Interviewer: The target is the putative bacterial N-acetyltransferase YjaB.

Target sequence: MPSARADIVIRPARVEELANLSALCLRSKALWGYDDSFIEACRAELTLTAADLAATHVRVAVADGVPVGFVQIAGKSMEKLFVEPSRIGNGVGRALFDAALALARAAGMTELVIEADPYAVDFYERMGARHAGNVPSGSIPGRFLPRLVVSVGRGS

Starting minibinder: NKYERIEEYLKRLDRALKRIFKRQGNEEGDEEDRKRLLRMLRKYLEDVIEGKFEGLVKMMKEMEKFFKNKKNFDEFAKVFAEVVYEIQ

Predicted structure:
């Protein structure tokens, strides 16, 4: 197997990247098979704003000079983790997840909470998260999301 | 020292506030609101430097109340996000 871990650089997101990162969320949801009406119902939730960049930690994964994913931490919650569909399986998701754990540890947290899209649960569980209940979706009335928890202190 | 640069960042934020508040109208209450907002912004930047994330979302919502509409808040938020990016 060729190295799937090319040089992946993690850095803070820039204001100029907001539109592209928001579009990445929409492409990722569409890849998972969600139809257009579902995507429209989630659009506000999936749109990053300048206020989000100021009030939360948003980190971008860059490969070959191109943003290929990002992670958002708000308070004690991992709010978003998305990888460019063409880059799935190349270690980008793990790099973003590890960066989120490092940020949480530096902030003195012991755990992070993840309200996960069902399509992402297997990924988070492989990263060490555990299922800890269900919560109502903020975007889709009547929908519930898996609530996962991961220990920040667990290293490599 | 990151704390020494807070005054430069606050001046940059204040220039944006003056521009936006002038466009919003009524100047009398605006001066006191601007001063109050600058005090909130100083605390916000100190919290960012110290890595204190709890409460930043709530503080952002409180600051939004100083703007007449979402467009003006979004314009300010872009400048603010650039400052937060640089101070990190």
């Amino acid at each position: 197997m060729p190295s799937a871990r090319a040089d992946i650089v993690i850095r803070p997101a820039r204001v100029e990247e907001l539109a592209n990162l928001s579009a990445l969320c929409l492409r990722s949801k569409a890849l998972w098979g969600y139809d257009d009406s579902f995507i429209e119902a989630c659009r506000a939730e999936l749109t990053l704003t300048a206020a989000d960049l100021a009030a939360t930690h948003v980190r971008v994964a860059v490969a070959d000079g191109v943003p290929v994913g990002f992670v958002q931490i708000a308070g004690k919650s991992m709010e978003k983790l998305f990888v460019e569909p063409s880059r799935i399986g190349n270690g980008v998701g793990r790099a973003l997840f590890d960066a989120a754990l490092a940020l949480a540890r530096a902030a003195g947290m012991t755990e992070l909470v993840i309200e996960a899209d069902p399509y992402a649960v297997d990924f988070y569980e492989r990263m060490g998260a555990r299922h800890a209940g269900n919560v109502p979706s903020g975007s889709i009335p009547g929908r519930f999301l898996p609530r996962l928890v991961v220990s920040v202190g667990r290293g490599s | 020292n990151k704390y020494e640069r807070i005054e430069e960042y606050l001046k940059r934020l204040d220039r944006a506030l003056k521009r936006i508040f002038k466009r919003q109208g009524n100047e009398e209450g605006d001066e006191e609101d601007r001063k109050r907002l600058l005090r909130m912004l100083r605390k916000y930047l100190e919290d960012v430097i110290e890595g204190k994330f709890e409460g930043l979302v709530k503080m952002m919502k409180e600051m939004e109340k100083f703007f007449k509409n979402k467009k003006n808040f979004d314009e300010f938020a872009k400048v603010f996000a650039e400052v937060v990016y640089e101070i990190q």

Designer: All structures and binding outcomes here are predicted by computer, and none is measured.

Interviewer: How does the first trial, A77E+K78P+E82F, fare?

Designer: It ranks far worse than the start, with no reliable placement on the target. In the starting binder, Ala77 rests against target Ala50 and Ala51, and Lys78 against Ala50. Glutamate may crowd that close fit, and proline probably distorts the binder's fourth helix. Any benefit from removing the binder's Glu82, near the like-charged target Glu16, is hidden.

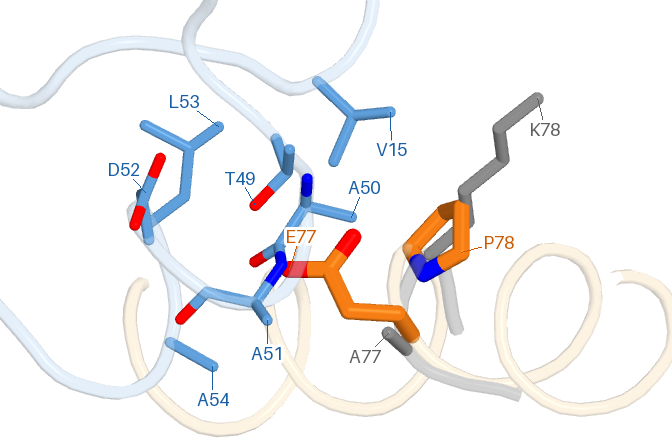
A77E and K78P overlaid on the earlier pose near target Ala50 and Ala51, with old side chains gray, new ones orange and target residues blue. Throughout, dashed lines are the polar contacts of just the one model drawn; the description keeps to bonds found in a majority of the models.

Interviewer: What about F53R+V57L+Y85D?

Designer: The calculation strongly disfavors it, and the binding pose becomes uncertain. Binder Phe53 lies against target His57 and Ala107, while binder Tyr85 covers target Pro12, Ala13 and Arg14 and hydrogen-bonds to that arginine. Trading both rings for charged groups plausibly costs packing, though V57L may also contribute.

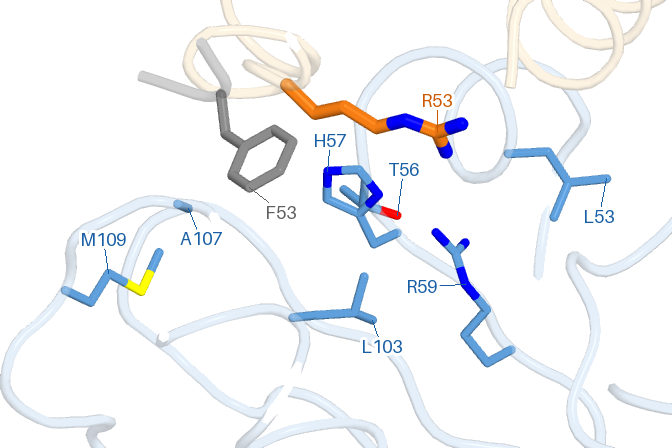
F53R overlaid on the earlier pose, near target His57, Arg59 and Ala107.

Interviewer: And N1S+F53Y+M60A?

Designer: That is predicted to be very harmful, leaving no dependable pose. The binder's Asn1 has no lasting target contact, and tyrosine preserves the ring at 53. I suspect the loss of binder Met60, which spans target Ala51, Ala54 and Ala55 with a reach alanine lacks, but it isn't tested alone.

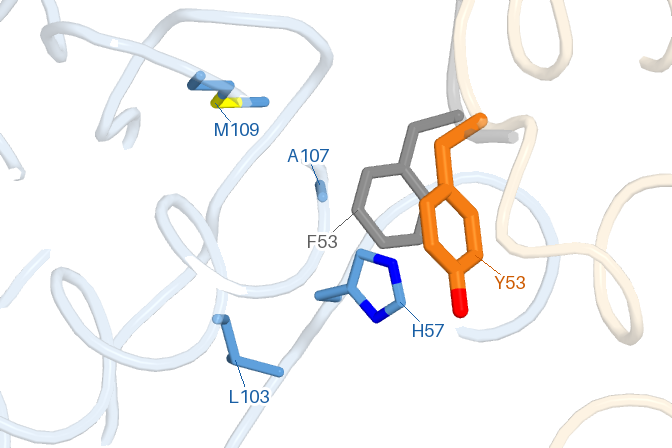
F53Y overlaid on the earlier pose, beside target His57 and Ala107.

Interviewer: What does V83I do?

Designer: It ranks far better and becomes the current lead. This position in the binder's fourth helix makes no steady target contact with either side chain, and binder Phe53 even loses its contact with target Ala107. The contacts don't explain the gain. Isoleucine may fill the binder's interior better.

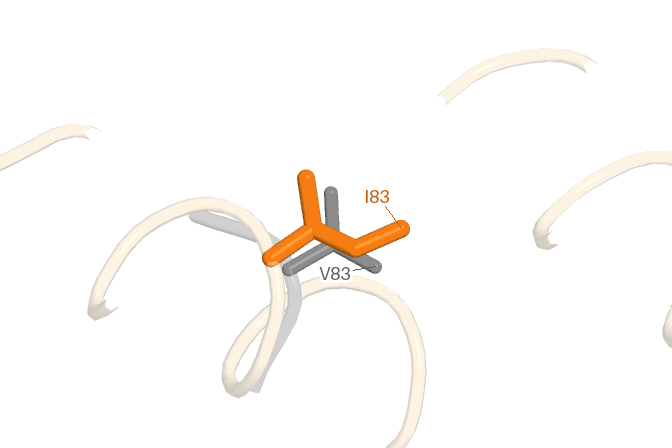
V83I, with no target residue close enough to be drawn.

Interviewer: How does D33N+Y44F+V57Q compare with the current lead?

Designer: It ranks much worse, and the model cannot place it with confidence. Tyr44, in the binder's second helix, hydrogen-bonds to the backbone of target Ala54 and Ala55, and phenylalanine lacks the hydroxyl for that. Binder Asp33 has no steady contact, and Val57 only grazes target Ala55 and Thr56. The blame can't be divided from this trial.

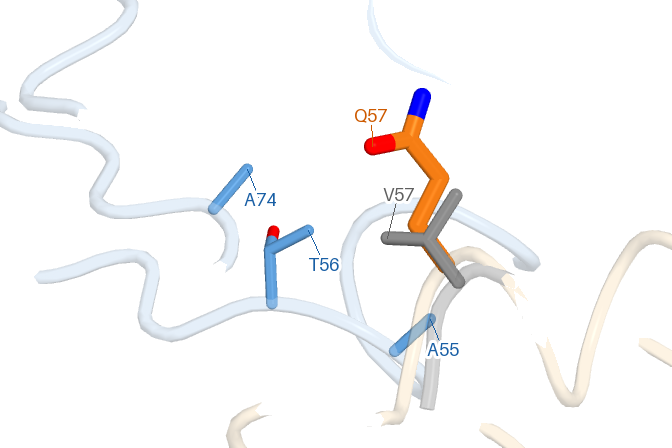
V57Q overlaid on the earlier pose, near target Ala55, Thr56 and Ala74.

Interviewer: And V57Q by itself?

Designer: It is strongly disfavored too, again without a credible pose. Although Val57 hardly meets the target, its compact, nonpolar side chain may support the binder's third helix or fit a space unsuited to glutamine. Since this mutation suffices for a large drop, the previous trial can't tell us what Y44F costs.

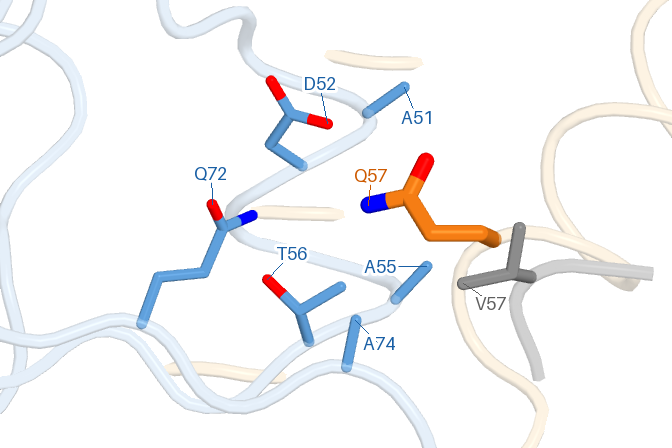
V57Q overlaid on the earlier pose, with target Asp52, Ala55, Thr56 and Gln72 nearby.

Interviewer: What happens with R5K+F53Y+D74E?

Designer: It is predicted to be harmless but ranks about level, so the current lead stays. Binder Tyr53 sits against target Ala55, Thr56 and His57, as phenylalanine does, and position 5 still has no steady contact. The longer Glu74 on the binder gains a hydrogen bond to the backbone of target Ala50, without a net benefit in this combination.

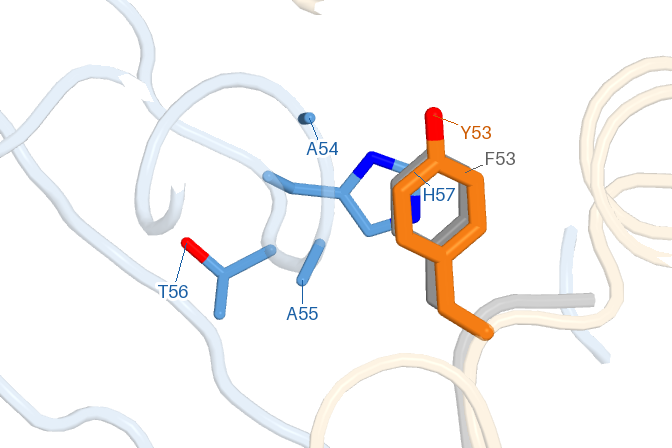
F53Y beside target Ala54, Ala55, Thr56 and His57.

Interviewer: What of F53Y+F66K+F80L?

Designer: This set ranks far worse and has no trustworthy pose. In the current lead, Phe80 touches target Ala54, and leucine keeps that position nonpolar. Binder Phe66 has no steady target contact, but if it belongs to the binder's core, a charged lysine there could unsettle the fold.

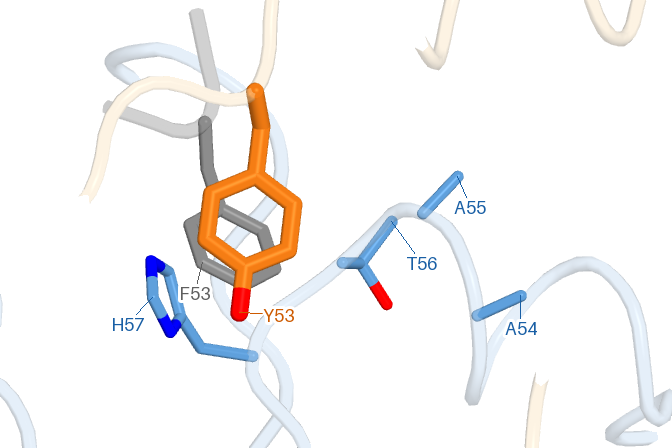
F53Y shown with target Ala54, Ala55, Thr56 and His57.

Interviewer: How does M59Q+N72D+D74E do?

Designer: The calculation favors it, and all three mutations enter the current lead. Binder positions 59 and 72 lack steady target contacts before and after, while Glu74 now brushes target Thr49 and Ala50. That light touch explains little, and no single mutation can take the credit.

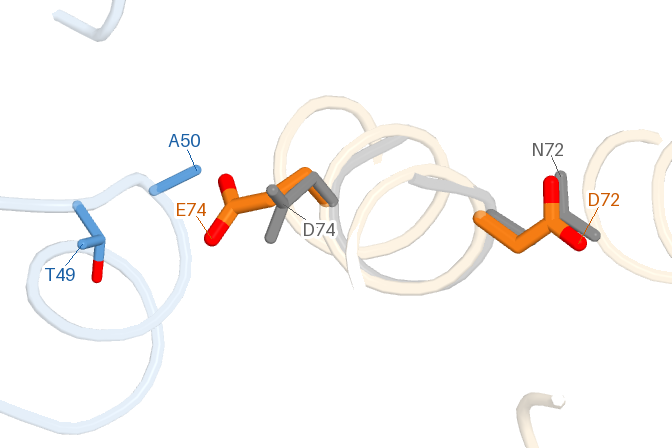
D74E and N72D, with target Thr49 and Ala50.

Interviewer: And L56I+A77G+F80V?

Designer: It is predicted to be very harmful. Binder Ile56 still meets target Ala55, and Val80 still meets Ala54, but Gly77 only skims the target where alanine nestled against Ala50 and Ala51. Binder Ala81 shifts from target Ala50 to Leu53 and Ala54, and binder Glu74 settles against Ala50. Glycine removes a methyl group, and all three replacements are less favorable for a helix, so both fit and fold may suffer.

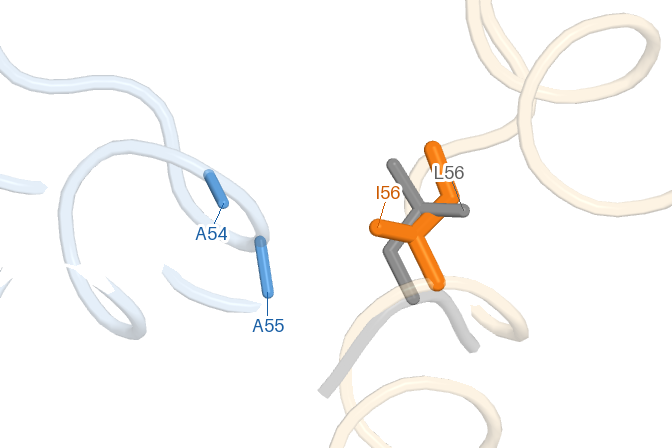
L56I next to target Ala54 and Ala55.

Interviewer: What is the outcome for V57N+V84W+Y85V?

Designer: It ranks much worse, with no settled pose. Asparagine makes binder position 57 polar, as glutamine did. Tryptophan may be too bulky where binder Val84 meets target Ala54. Valine at 85 lacks both the ring that covers target Pro12 to Arg14 and the hydroxyl available to bond with Arg14. Any of these could be responsible.

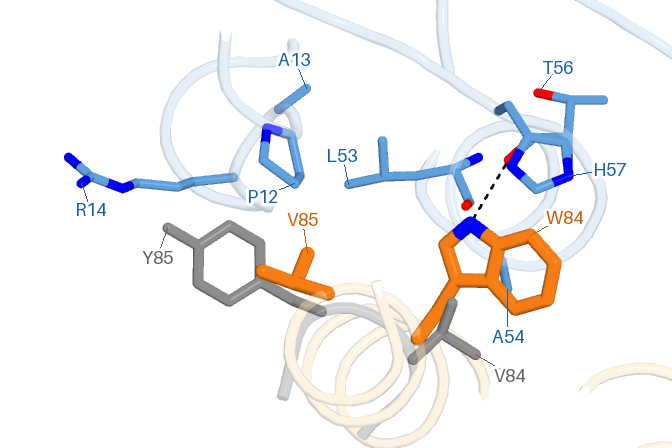
V84W and Y85V overlaid on the earlier pose, near target Pro12, Arg14 and Ala54.

Interviewer: What does F53Y do alone?

Designer: It ranks about the same and isn't carried forward. In the current lead, Phe53 contacts target His57, Ile73, Gly75, Ala107 and Met109, whereas tyrosine lies along Ala55, Thr56 and His57. Either ring seems acceptable beside the histidine, which suggests the other mutations drove the earlier drops involving F53Y.

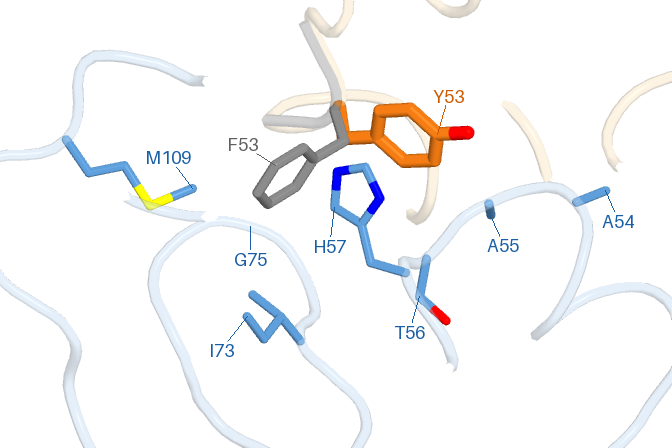
F53Y among target Ala55, Thr56, His57, Ile73, Gly75 and Met109.

Interviewer: And F80L alone?

Designer: It is predicted to be helpful and joins the current lead. Binder Leu80 keeps the contact with target Ala54, and neighboring Ala81 adds contacts with target Leu53 and Ala54. Leucine may let the helix sit more snugly, though those same contacts appear in the much poorer variant containing F80V, so they aren't sufficient. The result also points to F66K as the likely problem in F53Y+F66K+F80L.

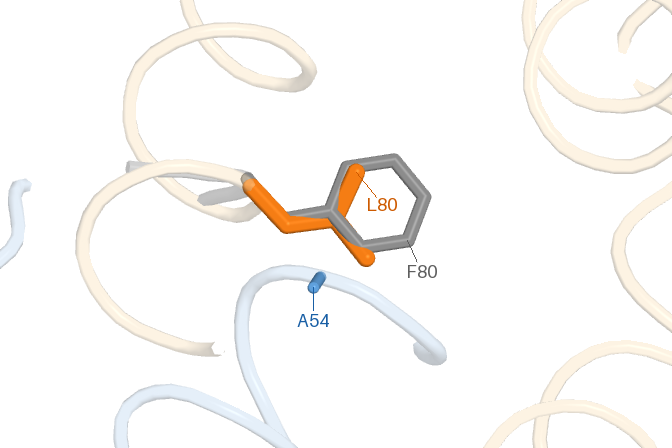
F80L beside target Ala54.

Interviewer: How about L56V?

Designer: It ranks worse, so leucine stays. Binder Val56 still touches target Ala55, but binder Phe53 loses its contact with target Thr56. A shorter side chain that branches near the backbone may support the third helix and that nearby ring less well.

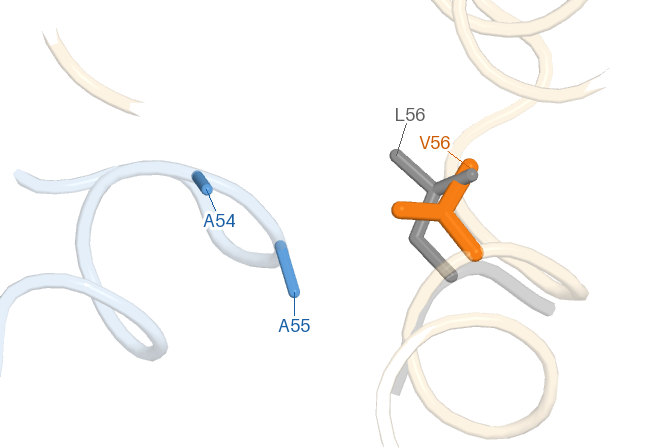
L56V near target Ala54 and Ala55.

Interviewer: What does M60F+A81I+Q88Y give?

Designer: The calculation disfavors it heavily and finds no convincing pose. All three mutations add bulk at the interface. Binder Met60 lies over target Ala51, Ala54 and Ala55, and binder Ala81 fits against Ala50, Leu53 and Ala54, so larger replacements could hold the helices apart. Binder Gln88 touches target Pro12 and hydrogen-bonds to Arg59, which tyrosine may not reproduce.

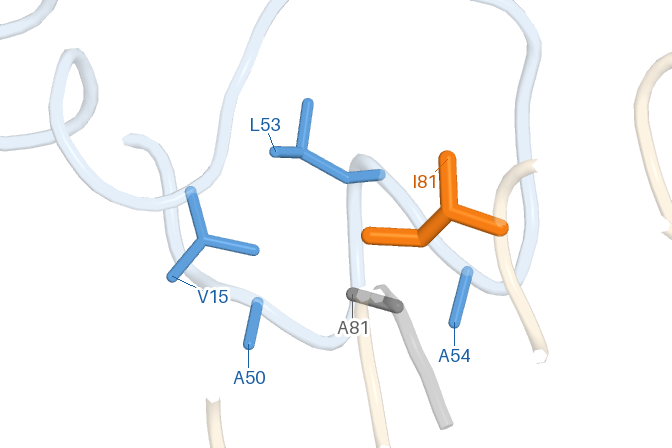
A81I overlaid on the earlier pose, near target Val15, Ala50, Leu53 and Ala54.

Interviewer: Which design is best overall?

Designer: The one carrying M59Q+N72D+D74E+F80L+V83I. It ranks far better than the start, and its predicted interface is confident.

Its sequence is: NKYERIEEYLKRLDRALKRIFKRQGNEEGDEEDRKRLLRMLRKYLEDVIEGKFEGLVKQMKEMEKFFKNKKDFEEFAKVLAEIVYEIQ

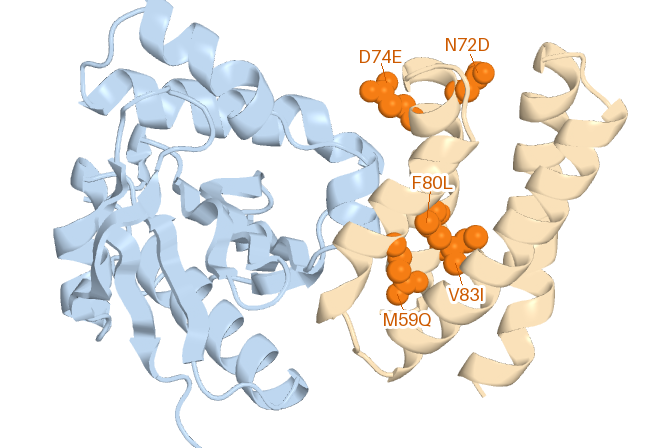
The whole final complex, with the target pale blue, the binder pale orange and side chains that differ from the start as orange spheres.

Interviewer: What does this target want from a binder?

Designer: The predictions favor a close, nonpolar fit over the target's helical patch of Ala50, Ala51, Leu53, Ala54 and Ala55. The binder supplies small alanines at 77 and 81, a flexible Met60, and aliphatic Leu56, Leu80 and Val84, with Phe73 and the stalk of Lys78 alongside. Either phenylalanine or tyrosine at 53 suits target His57.

Around that patch, the favored design has polar anchors. Binder Tyr44 bonds to the backbone of target Ala54 and Ala55, Tyr85 to target Arg14, and Gln88 to target Arg59, while binder Glu54 forms a salt bridge with target Lys76. None is tested by a single mutation.

Positions with little or no contact matter too, as the calculation prefers isoleucine to valine at binder 83 and valine to glutamine at 57. It disfavors shortening Leu56 to valine. With less certainty, because these changes come in groups, the predictions argue against proline or glycine in the fourth helix, bulk or charge against the alanine patch, and losing the aromatic rings at 53, 66 and 85.